The starting design is a 64-residue minibinder that lays two helices against a HEAT repeat domain-containing protein from Actinophytocola sp. All structures and binding effects here are computed predictions, not laboratory results.

Target sequence: MPELIRCVDELPRVPTVVDLHWSAMVAARGHTTDTELLAVLLLSAARAGADVVPSAERLLADAEPRVWLSLDRSIRRAWDRASDWSASVADQLSDKPLELVLVACHPDGRVREAAVDRLVGLSHLFVPPVLALRAADWVPEVRDRARRACARLLETGRGTAALAPVAKALRYRRDGGWLAARLTGTGADTPR

Starting binder: MKREELFEKYVDEYLKFQEEFIKKINEKYGPDSPEAKKLIRMISAFAFVKFVDEFLKELEEEEE

Both helices gather around the target's W22, which touches binder F7, Y10, V11 and Y14 from the first helix and F48, F51 and V52 from the second. Binder E8 and D12 form salt bridges with target R29, while binder R41 lies near the like-charged target R81. Each mutant is compared with its parent, the best design so far.

## Positions 7, 38 and 51

What's the verdict on F7→Y, K38→A and F51→I together? Very unfavourable, with much weaker predicted binding. In the parent, F7 rests against target H21, W22 and M25, F51 also meets W22, and K38 has no lasting contact. The mutant has no reliable placement, so the loss cannot be traced to one substitution.

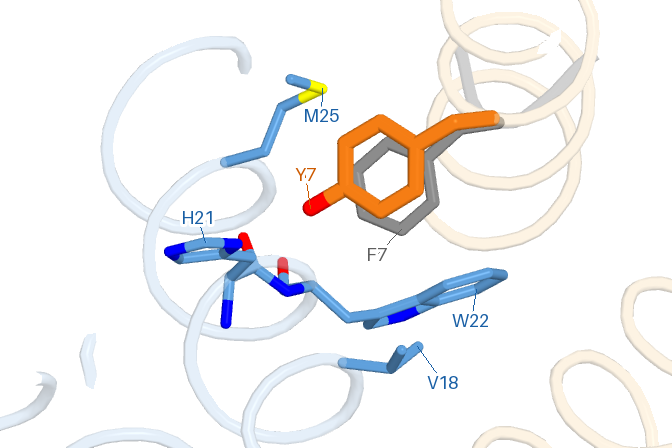
F7→Y, laid onto the parent's pose near target V18, H21, W22 and M25, with the old side chain gray, the new one orange and target residues blue. Here and below, any dashes link polar atoms that lie close in one sampled model; only those that persist from model to model count as bonds in the text.

## Position 11

If we introduced V11→L, should we expect the binder to improve? No, expect a steep decline. The valine nestles against target W22 and M25, whereas the leucine mutant finds no dependable pose. Leucine is longer and branches farther from the backbone, so it may fit this spot poorly.

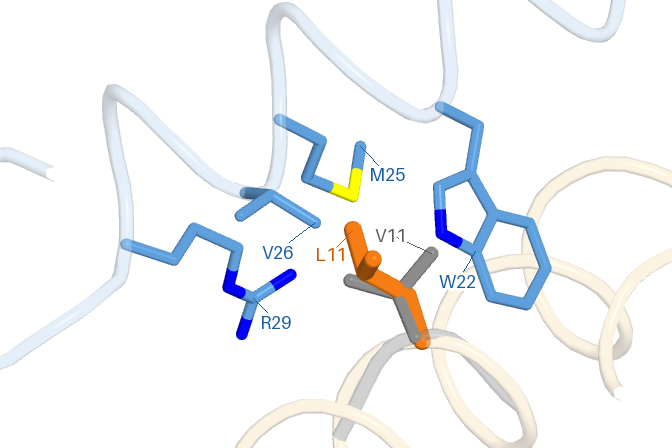
V11→L, laid onto the parent's pose beside target W22, M25, V26 and R29.

## Positions 41, 48 and 49

Are R41→Q, F48→V and V49→I likely to make the binder stickier toward the target? No, it is predicted to be far less sticky, and its position becomes uncertain. Glutamine removes a charge near target R81, and V49 has no regular partner to lose. Shrinking F48, which covers target D19, W22 and L37, is a plausible but unisolated cause.

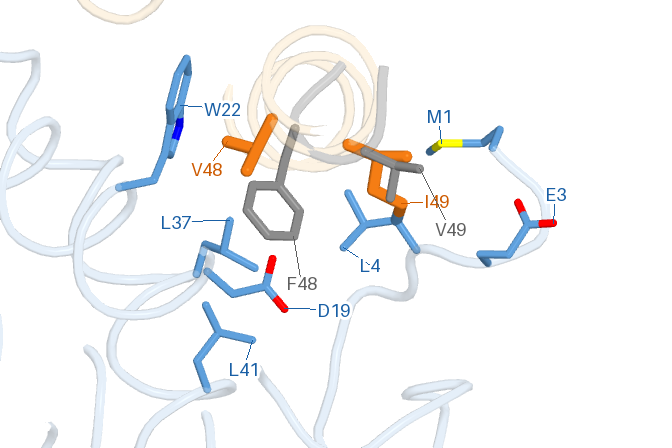
F48→V and V49→I, with target residues including D19, W22, L37 and L41.

## Positions 42, 52 and 55

Would you keep the mutant with M42→E, V52→E and F55→M, or drop it? Drop it; predicted binding suffers badly. In the parent, V52 touches target W22, F55 touches target V18, and M42 has no consistent contact. Adding two acids and removing a ring may disrupt nonpolar packing, but no trustworthy pose emerges to show how.

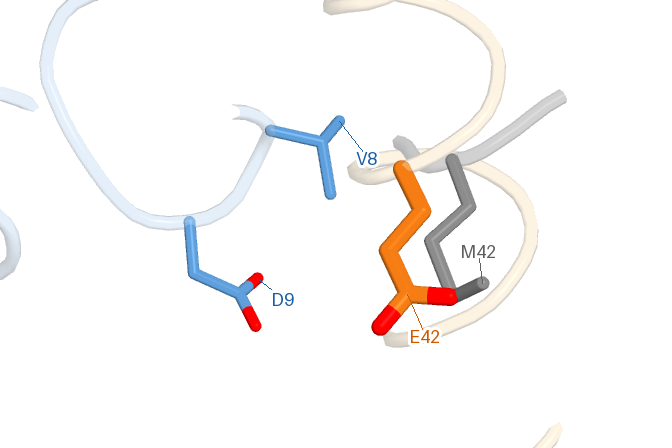
M42→E, laid onto the parent's pose near target V8 and D9.

## Position 7

If you tried F7→E, what outcome for binding would you anticipate? An improvement is predicted, and this mutant becomes the parent. Glutamate gives up the ring's contact with target H21 but still lies against W22 and M25, and it adds a hydrogen bond to W22, whose ring NH is a natural donor.

The pose also shifts. Binder R41, F48 and V49 gain contacts with target E10, S23 and P12, respectively, while binder Y14 leaves W22 and F55 leaves target V18. The benefit may come from both the bond and the repositioning.

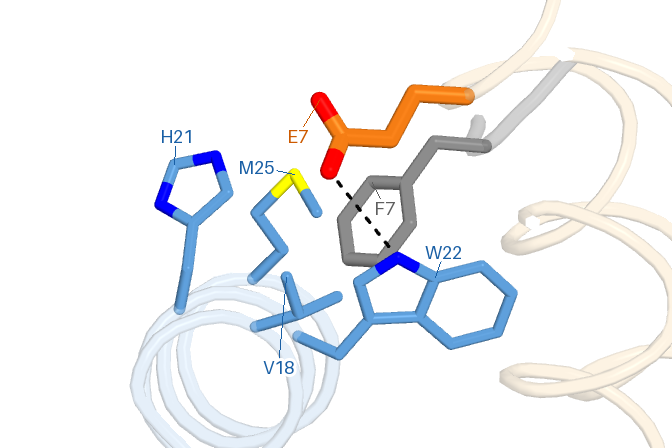
F7→E, with target V18, H21, W22 and M25.

## Position 15

Is binding to the target lower or higher after L15→W? Much lower, by prediction. Leucine on this first-helix site touches target V26 and R29, while tryptophan keeps only V26. The broad, rigid ring probably cannot settle where the smaller side chain does.

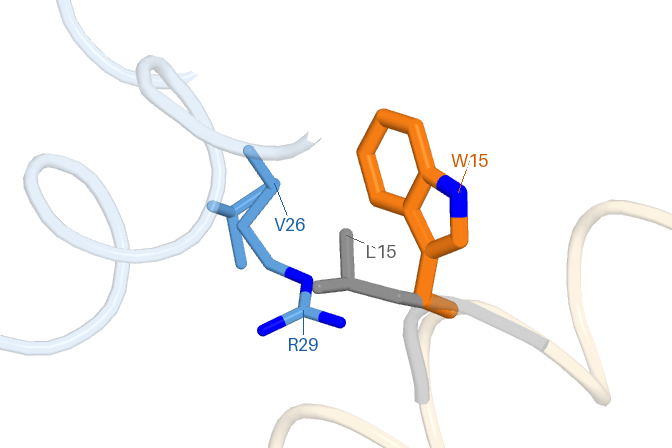
L15→W beside target V26 and R29.

## Positions 8, 51 and 52

What's the verdict on E8→I, F51→H and V52→K? Neutral: predicted binding is about unchanged, and the parent stays. I8 trades a salt bridge with target R29 for packing, and H51 still meets target W22. K52 retains W22, reaches target V18 and forms a salt bridge with target D19. Contacts elsewhere come and go, so gains and losses may cancel.

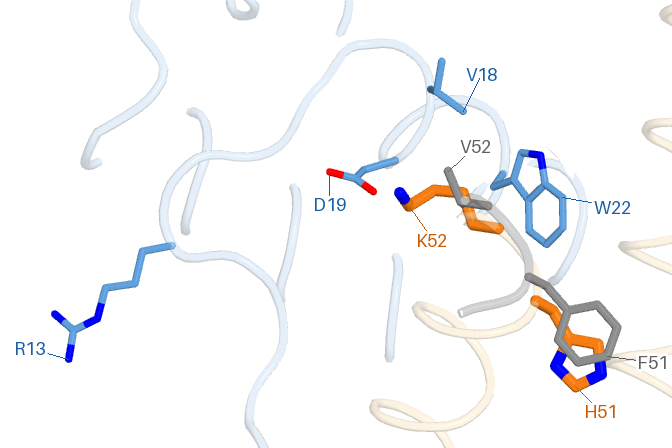
V52→K and F51→H, with target R13, V18, D19 and W22.

## Position 56

If we introduced L56→N, should we expect the binder to improve? No, expect a large decline. Late in the second helix, leucine sits against target V18, which asparagine only grazes. Binder V49 also loses target R13, and new contacts elsewhere do not compensate. A polar amide is probably a poor cover for the nonpolar V18.

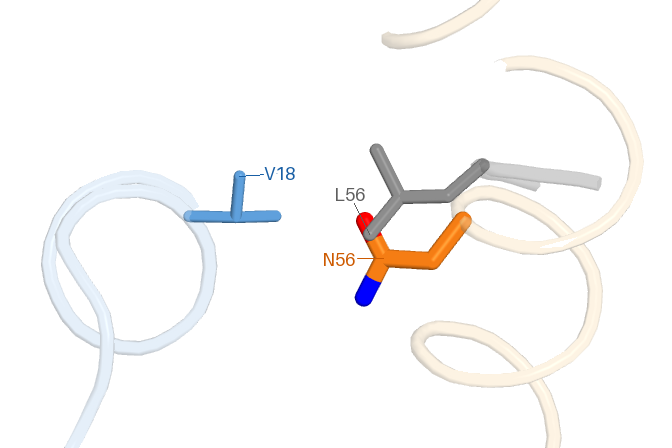
L56→N next to target V18.

## Positions 7, 8 and 38

Are E7→S, E8→R and K38→R likely to make the binder stickier? No, likely far less sticky. S7 still hydrogen-bonds to target W22 but no longer packs against it or target M25. R8 turns a salt bridge with target R29 into a meeting of positive charges, and R38 merely brushes target M1. Lost packing and repulsion could both contribute.

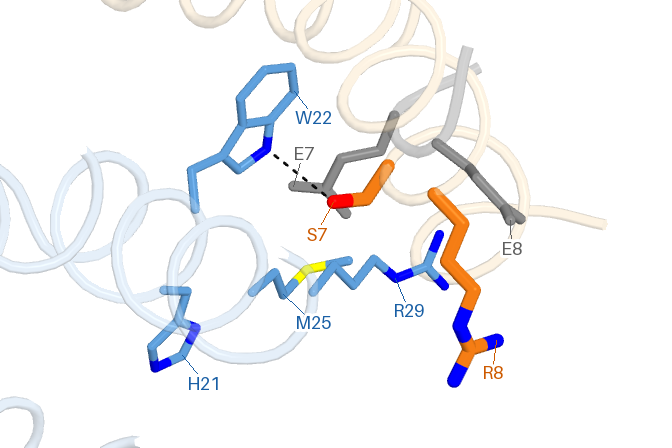
E7→S and E8→R, with target H21, W22, M25 and R29.

## Position 41

Would you keep the R41→G mutant or drop it? Drop it; modelled binding falls sharply. The arginine forms a salt bridge with target E10 and lies against target R81 despite their shared charge. Glycine has only faint contact with target E3, L4 and I5. Besides removing the side chain, it may loosen the second helix.

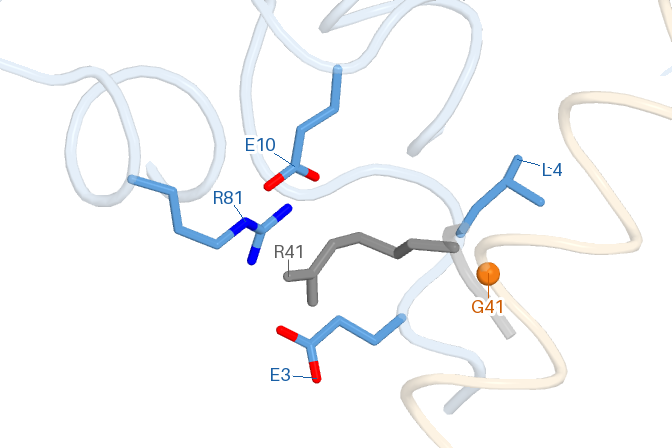
R41→G, with target E3, L4, E10 and R81.

## Position 18

If you tried Q18→N, what outcome would you anticipate? Essentially no predicted change, so the parent stays. In this parent, the glutamine only skims target D34, and the shorter asparagine has no stable partner. The salt bridge from binder R41 to target E10 also disappears, suggesting that it matters little.

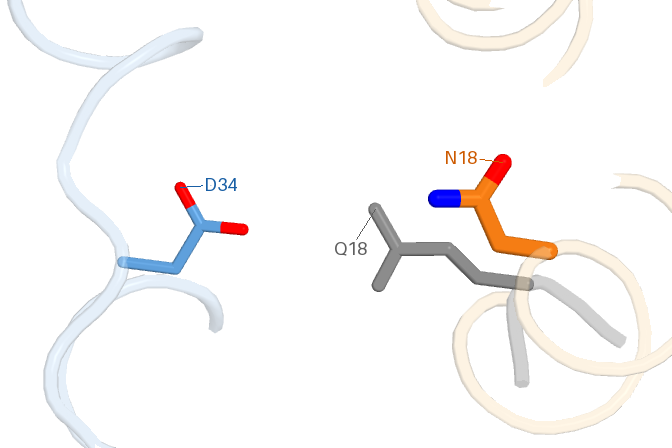
Q18→N near target D34.

## Position 10

Is binding lower or higher after Y10→F? Neither; it is computed to be essentially the same, and the substitution is not carried forward. Both rings lean on target W22, and binder V49 picks up target L11. The tyrosine's hydroxyl appears dispensable.

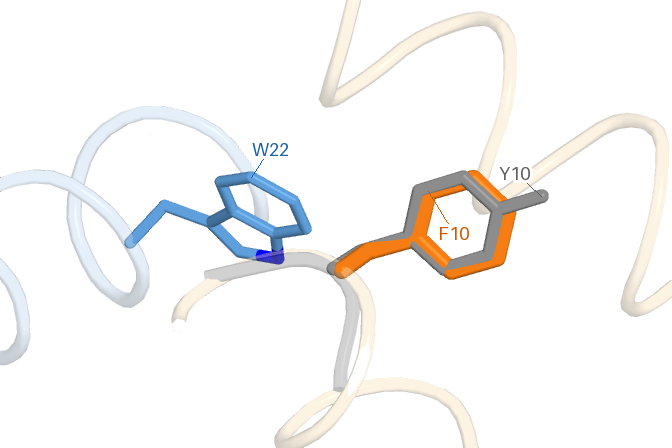
Y10→F beside target W22.

## Positions 10, 18 and 49

What's the verdict on Y10→M, Q18→R and V49→F? Favourable: predicted binding improves, and all three pass into the new parent. M10 preserves the contact with target W22. The long, positive R18 turns a marginal touch on target D34 into a salt bridge. F49 extends the valine's reach from target P12 and R13 to L11 and D19 as well.

Binder F48 also gains target V26, while binder R41 loses target E10. The new salt bridge and wider packing both plausibly help, but this mutant cannot separate them.

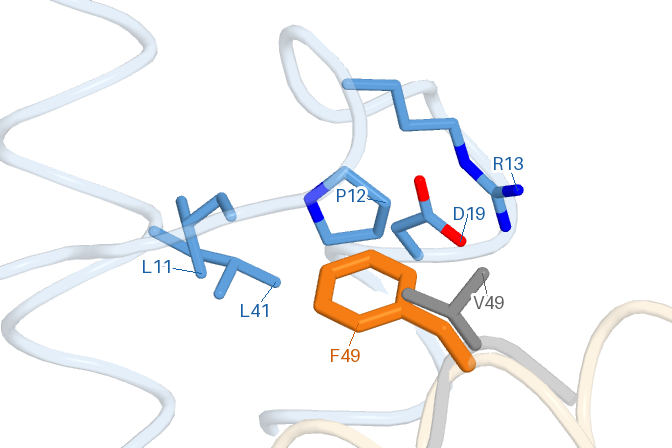
V49→F, with target L11, P12, R13, D19 and L41.

## Positions 12, 35 and 53

If we introduced D12→E, E35→Q and D53→W, should we expect the binder to improve? No, expect a severe decline. E12 loses the aspartate's salt bridge with target R29, and position 35 has no steady contact either way. W53 exchanges a salt bridge with target R13 for packing on target V18 and H21. The pose moves and binder E7 leaves target W22, so several losses may add up.

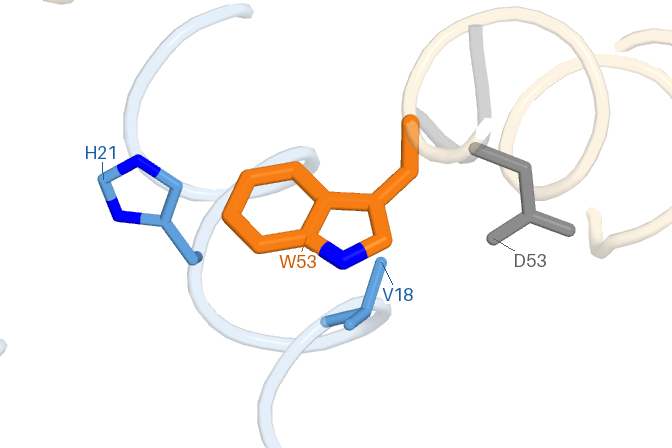
D53→W near target V18 and H21, with the old binder laid onto the new pose.

## Position 48

Is F48→R likely to make the binder stickier? No, much weaker binding is expected. The phenylalanine spans target D19, W22, S23, V26, L37 and L41, and with arginine the binder has no convincing placement. Although D19 is acidic, much of this patch is nonpolar and probably resists burying a charge.

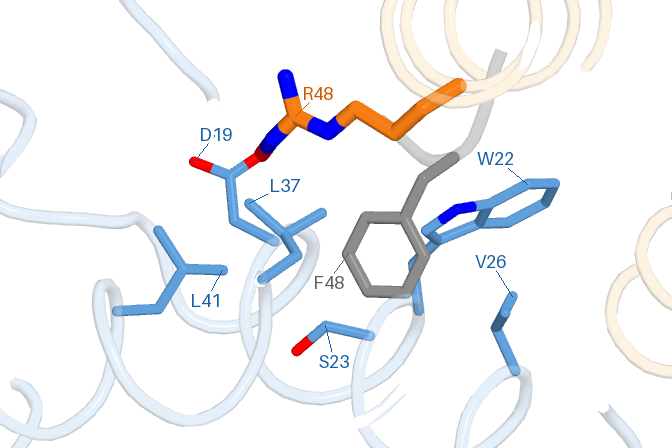
F48→R, with target D19, W22, S23, V26, L37 and L41.

## Position 7 again

Would you keep the E7→K mutant or drop it? Drop it; predicted binding suffers greatly. Lysine still touches target M25 but loses both the packing and the hydrogen bond with target W22, and binder L15 slips off target V26. Unlike glutamate, lysine cannot accept a bond from the tryptophan's NH, which may explain part of the loss.

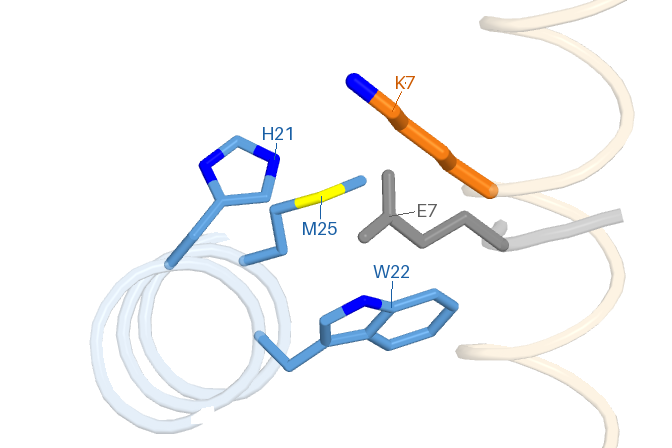
E7→K, with target H21, W22 and M25.

## Positions 11, 15 and 48

If you tried V11→I, L15→V and F48→L, what would you anticipate? Essentially no change in modelled binding, so the parent stays. I11 keeps target W22 and M25 and swaps V26 for R29, while V15 holds only V26. L48 covers less than the ring but retains target W22 and L37. All three remain nonpolar, and new contacts, including a salt bridge from binder R41 to target D9, may offset the losses.

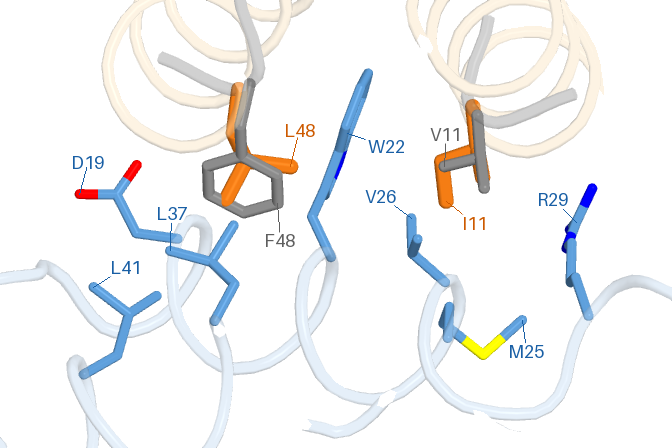
F48→L and V11→I, with target residues including W22, M25, V26, R29 and L37.

## Position 49

Is binding lower or higher after F49→L? Far lower, in the prediction. Leucine keeps target P12 and R13 but loses L11 and D19, and binder L15 parts from target V26. In this parent, the ring's breadth seems important for covering the target's loop.

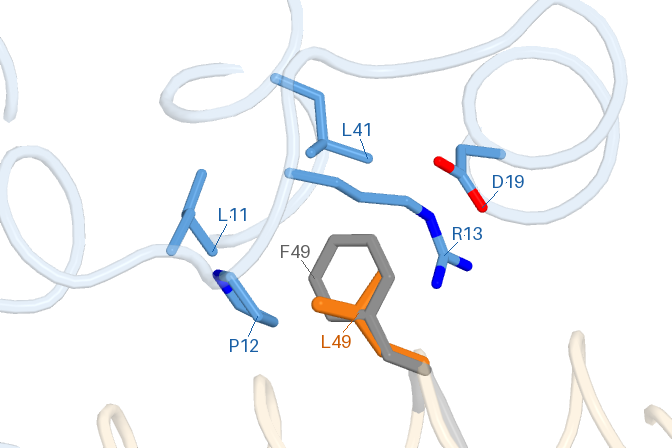
F49→L, with target L11, P12, R13, D19 and L41.

## What the target wants

The best design overall carries F7→E, Y10→M, Q18→R and V49→F. It is predicted to bind far better than the start, with a confidently modelled interface.

Final binder: MKREELEEKMVDEYLKFREEFIKKINEKYGPDSPEAKKLIRMISAFAFFKFVDEFLKELEEEEE

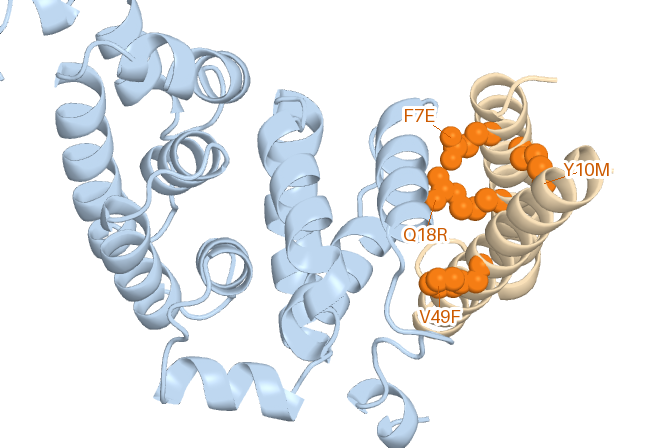
The whole final complex, with the target pale blue, the binder pale orange and side chains that differ from the start as orange spheres.

The predictions favor a largely nonpolar wrap around target W22, made by binder positions 10, 11, 48, 51, 52 and 55, with E7 supplying both packing and a hydrogen bond. They favor hydrophobic side chains at 48 and 56, a broad ring at 49, and compact ones at 11 and 15. Position 10 is more forgiving, accepting tyrosine, phenylalanine or, in combination, methionine.

Around this core, they favor complementary charges: binder D12 with target R29, binder R18 with target D34, and binder D53 with target R13, though none is tested by removing it alone. They argue against lysine at 7, tryptophan at 15, glycine at 41, arginine at 48, leucine at 49 and asparagine at 56, as well as leucine at 11, at least in the starting design.